Designing a minibinder against SdhE

The target is SdhE from Alphaproteobacteria, an assembly factor that helps attach the cofactor FAD to succinate dehydrogenase. The site combines its N-terminal loop with a nearby helix bearing basic and aromatic side chains.

Target sequence: MTGTSRSSDGLDARRRKLLYRAWHRGMRETDLIMGRFADASIEQLAAAELVEFEQLMEVPDRELLAWITGEADVPPNYDTALFRRLREFNRSGGGAR

Starting binder, 92 residues: SSFEEVERNFRRIDRLMDKMFRGRLDESDYRRLVRLLEKVGLSERLKRKFVDLAIDAVRNRGNESDELMNRVLDVYDEFKKEVDRILKAMNQ

Predicted starting complex, target first:
Amino acid sequence: MTGTSRSSDGLDARRRKLLYRAWHRGMRETDLIMGRFADASIEQLAAAELVEFEQLMEVPDRELLAWITGEADVPPNYDTALFRRLREFNRSGGGAR
Amino acid sequence: SSFEEVERNFRRIDRLMDKMFRGRLDESDYRRLVRLLEKVGLSERLKRKFVDLAIDAVRNRGNESDELMNRVLDVYDEFKKEVDRILKAMNQ
Repeated sequence: MTGTSRSSDGLDARRRKLLYRAWHRGMRETDLIMGRFADASIEQLAAAELVEFEQLMEVPDRELLAWITGEADVPPNYDTALFRRLREFNRSGGGAR
Repeated sequence: SSFEEVERNFRRIDRLMDKMFRGRLDESDYRRLVRLLEKVGLSERLKRKFVDLAIDAVRNRGNESDELMNRVLDVYDEFKKEVDRILKAMNQ
């Protein structure tokens, strides 16, 4: 069964919710990509990055995946430093392991 | 196979937990959760936590509550630990 490999203990409520949400988007590929990125990063994200992360949670999975893989251009309002970190995390094998 | 059936039942429980998290668990979902809990090898303590949580989730359906959401997340953490242990033991 897929799911988080880290405890949410010690995370504030906002981060615990986002970590859970990242693994429960509904599509296997985006669950793995977002979930593994959240496992690695959620504790260290700044407040502005949490807002950006929350906005990504509202993007339909097929669109998000197309942006991450490069099949479609990411819209400017989603082309944030956080999104670029997510995409790079996936390319470097953090999401592929 | 037995492993695939057990894993499928755990995925079904996970989906019902997600309904609790999203405030969407209804009474039909509750009855289905109880039946699934009877089929899986989770500890009796965790099963009781699931049932208690699900009752509250149905009663508070549609109402936002950080307290309920945190309880769902606490039960989810315990669930993941027991599931990982059970599946590892079956895959020895």

The binder begins with helices 1 and 4 facing the target, from Met1 in the loop to Arg16, Lys17, Tyr20 and Arg21 in the helix and His24 just beyond it. All structures and binding effects described here are computed, not measured. Each design adds mutations to the running best, initially the starting binder, so mutated residues always belong to the binder.

1. What happens on changing phenylalanine 21 to leucine and leucine 87 to tyrosine? Phe21, in helix 1, rests against target Tyr20 and Arg21, while Leu87, in helix 4, grazes target Met1. Prediction: This design is a far poorer predicted binder and is set aside. It has no reliable placement on the target. Leucine may lack the broad aromatic face needed to cover a tyrosine and an arginine, though the larger residue at 87 could also contribute.

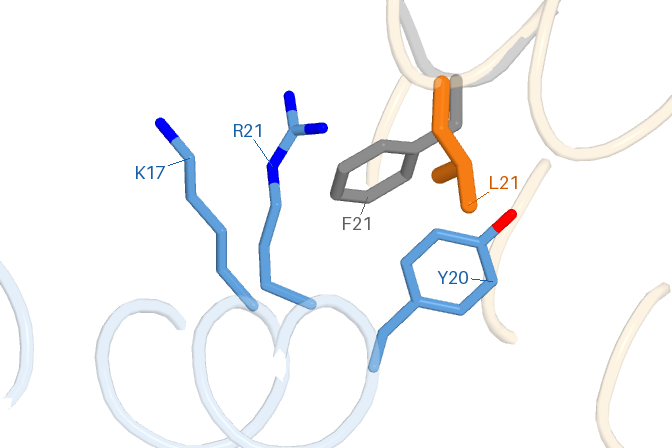
Phenylalanine 21 to leucine, overlaid on the earlier pose, with the old side chain gray, the new one orange, and target Lys17, Tyr20 and Arg21 blue. The close-ups each come from a single predicted structure, whose polar contacts are dashed; a bond that most other predictions lack is treated as absent in the text.

2. How does the binder respond to arginine 22 to glutamate with leucine 73 to valine? Arg22, in helix 1, hydrogen-bonds to the backbone of target His24, and Leu73, in helix 4, lies against target Arg16 and Tyr20. Prediction: It is predicted to bind about as tightly, and neither mutation is kept. Glu22 makes no lasting contact. Val73 retains both partners, and binder Val72 joins it on Tyr20. Binder Asp77 trades its salt bridge with target Arg16 for a hydrogen bond to the backbone of target Ser8, so gains and losses may cancel.

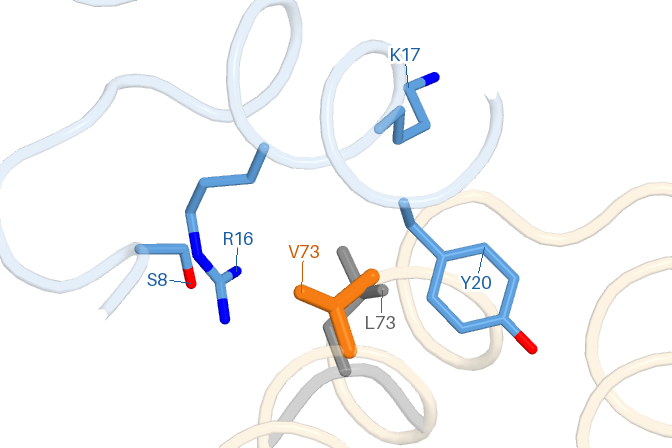
Leucine 73 to valine, beside target Ser8, Arg16, Lys17 and Tyr20.

3. What follows from phenylalanine 50 to leucine in helix 3 and aspartate 66 to glutamate in helix 4? Neither original residue touches the target consistently. Prediction: Predicted binding is essentially unchanged, and the starting binder remains the running best. The longer Glu66 reaches target Lys17 to form a salt bridge. Among other small shifts, binder Asp14 meets target Met1 and binder Lys80 leaves target Gly3. An added charge pair evidently need not bring a net gain.

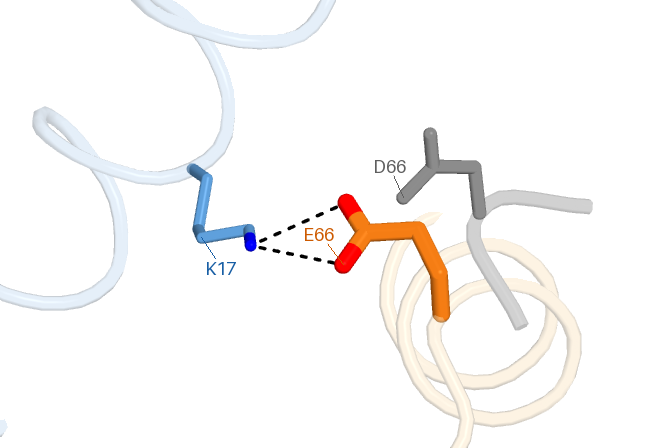
Aspartate 66 to glutamate, with target Lys17.

4. What is the effect of aspartate 74 to tyrosine and valine 83 to tryptophan, both in helix 4? Asp74 forms a salt bridge with target Arg16, and Val83 brushes target Met1. Prediction: The result is a comparable predicted binder and is not carried forward. Tyr74 gives up the salt bridge, and Trp83 only skims target Thr2. That bridge appears dispensable here, and neither large ring finds much to lie against.

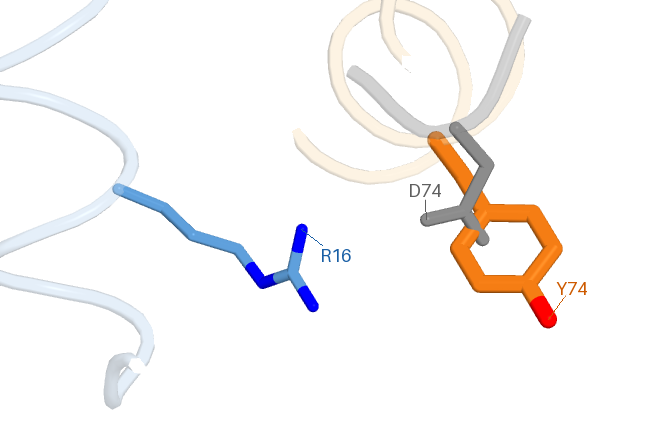
Aspartate 74 to tyrosine, with target Arg16.

5. How does helix 1 take phenylalanine 10 to aspartate and phenylalanine 21 to aspartate? Phe10 lightly touches target Met1, while Phe21 covers target Tyr20 and Arg21. Prediction: The design is predicted to bind far more weakly and is dropped. No dependable bound arrangement emerges. Although aspartate could in principle pair with Arg21, it probably cannot replace the ring's nonpolar surface, and two aspartates may also destabilize the helix.

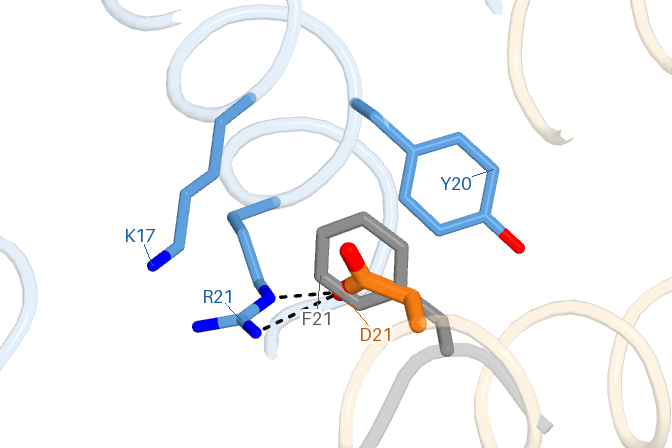
Phenylalanine 21 to aspartate, near target Lys17, Tyr20 and Arg21.

6. What comes of glutamate 4 to alanine and arginine 11 to glutamate in helix 1? Glu4 has no regular target partner, and Arg11 just reaches target Met1. Prediction: This is a better predicted binder and becomes the running best. Ala4 stays out of contact, while Glu11 settles against Met1. Replacing a positive charge with a negative one may also suit this basic site, but the two mutations cannot be credited separately.

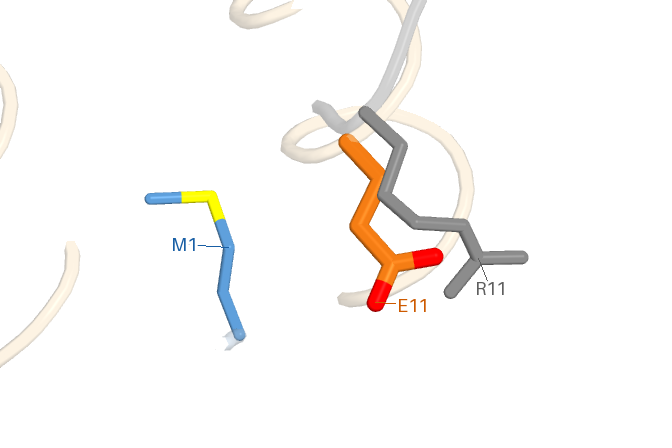
Arginine 11 to glutamate, with target Met1.

7. What about leucine 73 to phenylalanine with aspartate 74 to asparagine? In the running best, Leu73 sits among target Arg16, Lys17 and Tyr20, and Asp74 pairs with Arg16. Prediction: A much poorer predicted binder results, with no trustworthy pose, and it is discarded. Since design 4 tolerates losing the Asp74 salt bridge, the likelier cause is a ring too bulky for the space at 73.

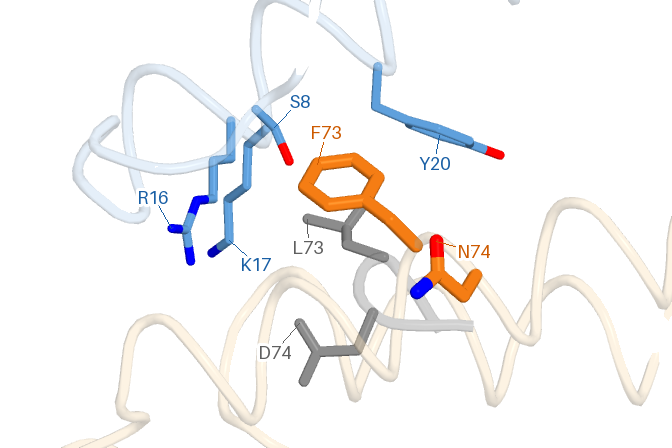
Leucine 73 to phenylalanine and aspartate 74 to asparagine, with target Ser8, Arg16, Lys17 and Tyr20.

8. How do methionine 69 to threonine and phenylalanine 79 to tyrosine fare? From helix 4, Met69 contacts target Lys17 and Phe79 contacts target Met1. Prediction: The design is predicted to bind with similar strength, so the running best stands. Thr69 still meets Lys17, but Tyr79 and binder Glu7 lose Met1, and binder Asp14 loses its hydrogen bond to target His24. The contacts do not explain why these losses cost so little.

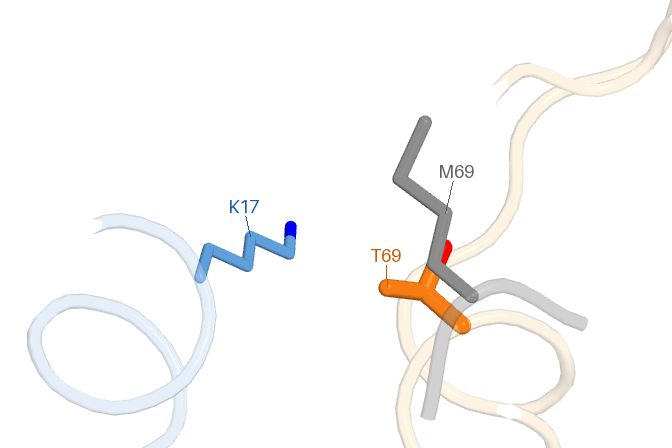
Methionine 69 to threonine, with target Lys17.

9. What results from asparagine 70 to tyrosine and leucine 73 to aspartate in helix 4? Asn70 grazes target Arg16, while Leu73 nestles against target Arg16, Lys17 and Tyr20. Prediction: This design is predicted to bind much more weakly and is not kept. It cannot be placed with confidence. Despite the nearby positive charges, position 73 probably needs to cover the tyrosine ring and the hydrocarbon stems of the basic residues, which aspartate does poorly. Tyr70 may add to the loss.

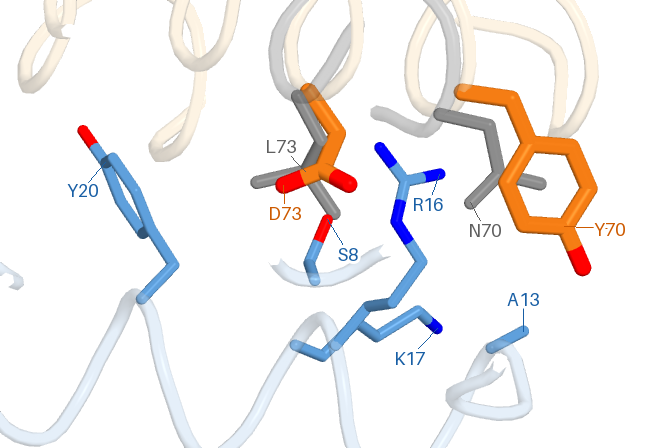
Leucine 73 to aspartate and asparagine 70 to tyrosine, overlaid on the earlier pose, with target Ala13, Arg16, Lys17 and Tyr20.

10. What happens with aspartate 18 to alanine and aspartate 66 to glutamate? Asp18, in helix 1, hydrogen-bonds to target Tyr20 and leans on target His24, while Asp66 has no stable target contact. Prediction: The design is predicted to bind more tightly, and both mutations enter the running best. Ala18 keeps the His24 contact and hydrogen-bonds to Tyr20 through its own backbone. Glu66 forms a salt bridge with target Lys17, which binder Met69 leaves. Because Glu66 brings no net gain in design 3, alanine may matter more, perhaps by favoring the helix and avoiding a partly buried charge.

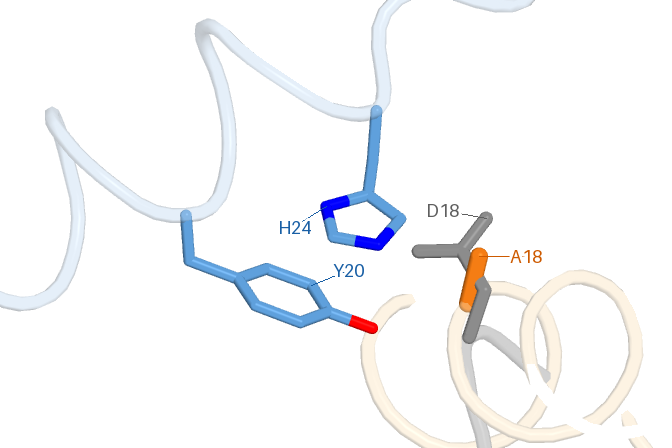
Aspartate 18 to alanine, beside target Tyr20 and His24.

11. Where do arginine 22 to isoleucine and leucine 73 to isoleucine lead? Arg22 hydrogen-bonds to the backbone of target His24. Leu73 contacts target Arg16, Lys17 and Tyr20, and its backbone hydrogen-bonds to Arg16. Prediction: They give a better predicted binder, the new running best. Ile22 has no steady partner, and Ile73 keeps the packing without the hydrogen bond. Binder Val72 gains target Tyr20, while binder Tyr76 and Asp77 bond to the target backbone at Thr4 and Ser8, respectively. Asp77 loses its bridge to Arg16, and binder Ala18 leaves His24. Isoleucine's shape may seat helix 4 better against the loop, though neither mutation is tested alone.

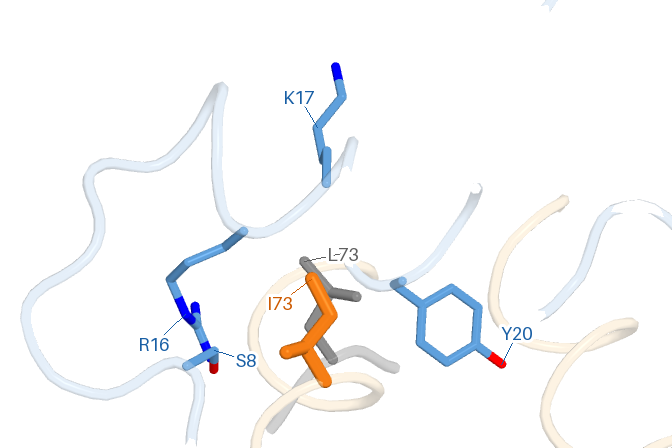
Leucine 73 to isoleucine, with target Ser8, Arg16, Lys17 and Tyr20.

12. What is the effect of phenylalanine 21 to tyrosine with leucine 87 to glutamine? Phe21 lies on target Tyr20 and Arg21, and Leu87 brushes target Met1. Prediction: This is a far poorer predicted binder, and the running best is retained. Tyr21 and Gln87 keep their predecessors' contacts. Elsewhere, binder Asp77 switches from the backbone of target Ser8 back to target Arg16, binder Lys81 pairs with target Asp9, and binder Phe10 replaces Val83 on Met1. The added hydroxyl may shift the fit, but the contacts do not clearly account for so large a loss.

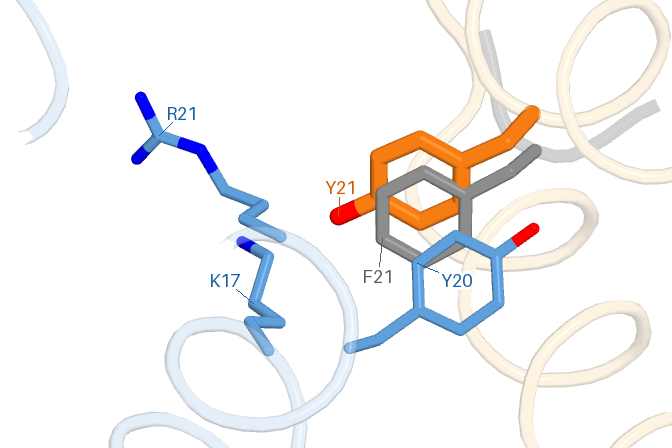
Phenylalanine 21 to tyrosine, near target Lys17, Tyr20 and Arg21.

13. What if phenylalanine 21 to tyrosine comes with alanine 18 to glycine? Phe21 contacts target Tyr20 and Arg21, and the Ala18 backbone bonds to Tyr20. Prediction: The design is predicted to bind far more weakly and is dropped. Tyr21 keeps its partners, but Gly18 only skims target Tyr20 and His24, and binder Ile73 loses target Arg16. Binder Asp77 and Lys81 rearrange as in design 12. The repeated pattern points toward Tyr21, although glycine may also loosen helix 1.

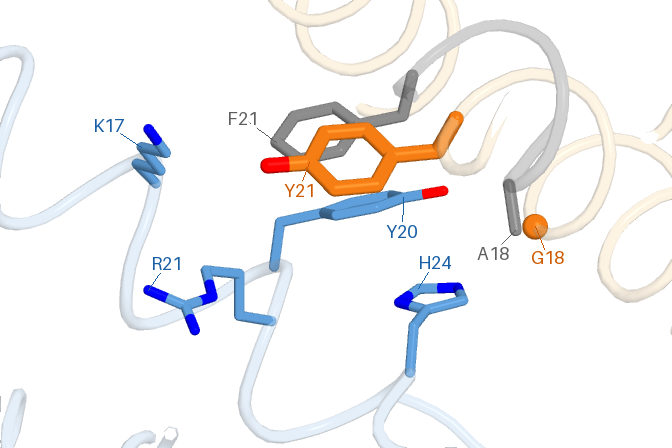
Phenylalanine 21 to tyrosine and alanine 18 to glycine, with target Lys17, Tyr20, Arg21 and His24.

14. How do lysine 39 to leucine and valine 83 to alanine play out? Lys39, in helix 2, has no consistent target contact, while Val83 now rests on target Met1. Prediction: The binder is predicted to bind more tightly and becomes the running best. Leu39 remains off the interface and Ala83 only grazes Met1, but binder Phe10 now packs against Met1 and binder Lys80 hydrogen-bonds to its backbone. A smaller residue at 83 may let the target's N-terminus settle in, or Leu39 may help the binder's own fold.

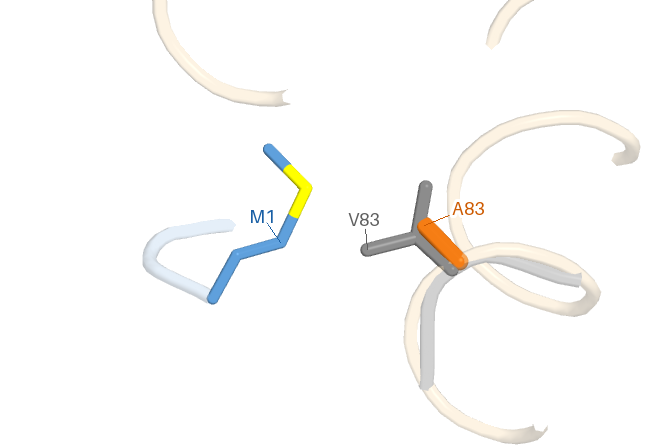
Valine 83 to alanine, with target Met1.

15. What follows from glutamate 66 to aspartate and asparagine 70 to glutamate? Glu66 lies along target Lys17 and forms a salt bridge with it, while Asn70 just reaches target Arg16. Prediction: The design is about as good a predicted binder and is not adopted. Asp66 preserves the bridge without the packing, and Glu70 merely brushes target Ala13 and Arg16. The length of the acid at 66 seems to matter little here.

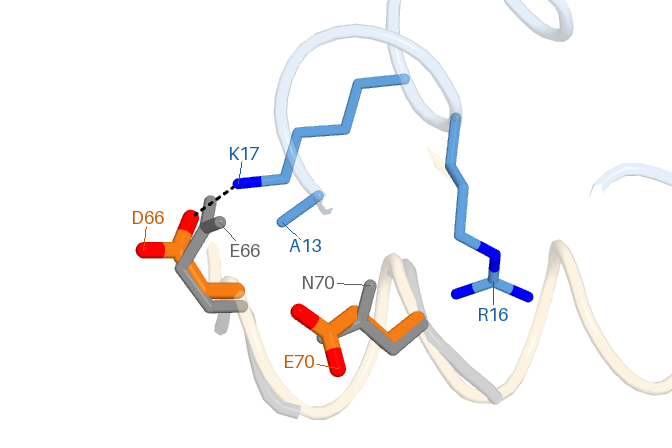
Glutamate 66 to aspartate and asparagine 70 to glutamate, with target Ala13, Arg16 and Lys17.

16. How does helix 4 respond to aspartate 77 to glutamate and aspartate 84 to phenylalanine? Asp77 hydrogen-bonds to the side chain and backbone of target Ser8, close to the like charge of target Asp9. Asp84 bonds to the backbone of target Met1. Prediction: The outcome is a much poorer predicted binder with no reliable pose, and it is set aside. Glutamate may be too long for the Ser8 bonds, and phenylalanine's side chain cannot replace the bond to Met1. Either or both could be responsible.

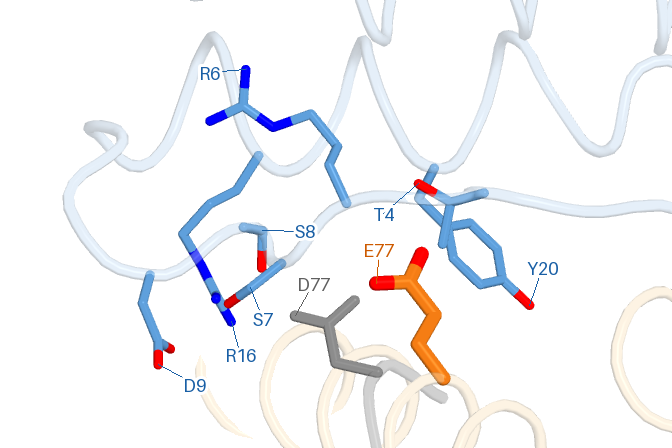
Aspartate 77 to glutamate, overlaid on the earlier pose, with target residues including Thr4, Ser8, Asp9 and Arg16.

17. What comes of isoleucine 22 to lysine with asparagine 70 to glutamate? Ile22 lacks a regular target partner, and Asn70 lightly touches target Arg16. Prediction: This design is predicted to bind about as tightly, leaving the running best in place. Lys22 grazes target His24, binder Ala18 regains contact with that histidine, and Glu70 forms a salt bridge with Arg16. As may be true in design 3, a peripheral charge pair perhaps gains little over contact with water.

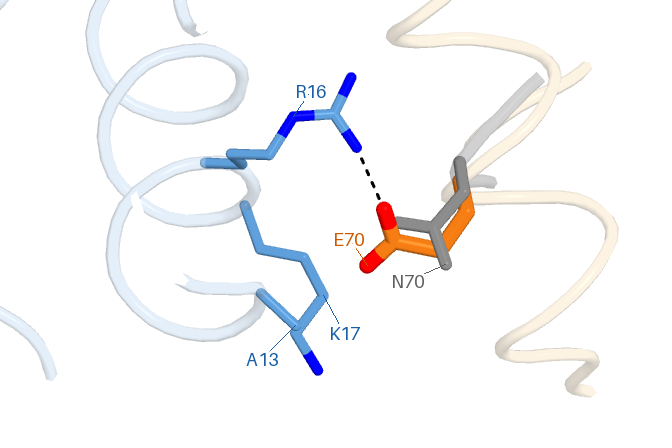
Asparagine 70 to glutamate, near target Ala13, Arg16 and Lys17.

The overall best is design 14, a far better predicted binder than the start, with a confidently modelled interface. It carries the mutations of designs 6, 10, 11 and 14: Ala4, Glu11, Ala18, Ile22, Leu39, Glu66, Ile73 and Ala83.

Final sequence: SSFAEVERNFERIDRLMAKMFIGRLDESDYRRLVRLLELVGLSERLKRKFVDLAIDAVRNRGNESEELMNRVIDVYDEFKKEADRILKAMNQ

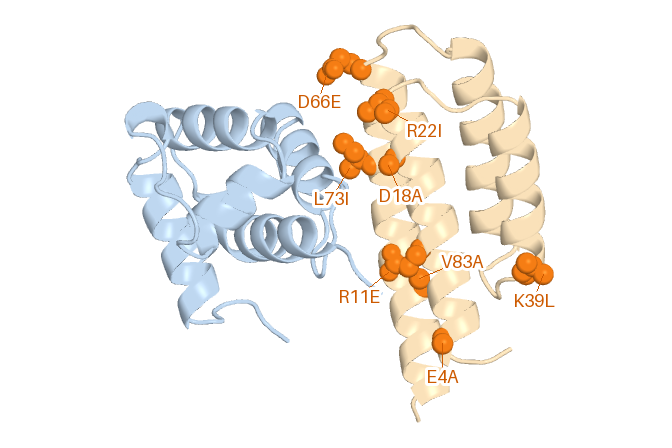
The whole final complex, with the target pale blue, the binder pale orange, and side chains that differ from the start as orange spheres.

At the target's helix, the predictions favor closely fitted nonpolar residues around Tyr20: phenylalanine at binder position 21, a medium aliphatic residue such as isoleucine at 73, and alanine at 18, supported by binder Val72 and Tyr76. Acids at 66, 70 and 74 can pair with target Lys17 or Arg16, but those bridges appear secondary.

At the target's loop, the favored design surrounds Met1 with binder Glu7, Phe10, Glu11, Asp14, Phe79, Lys80 and Leu87, beside a small residue at 83. It also holds the loop's backbone through hydrogen bonds from binder Glu11, Tyr76, Asp77, Lys80 and Asp84.

The predictions argue against leucine, aspartate or even tyrosine at 21, against an aromatic or acidic residue at 73, and against replacing Asp77 and Asp84 together. Because the mutations come in pairs, each preference is an inference, with the most consistent support for Phe21 and an aliphatic side chain at 73.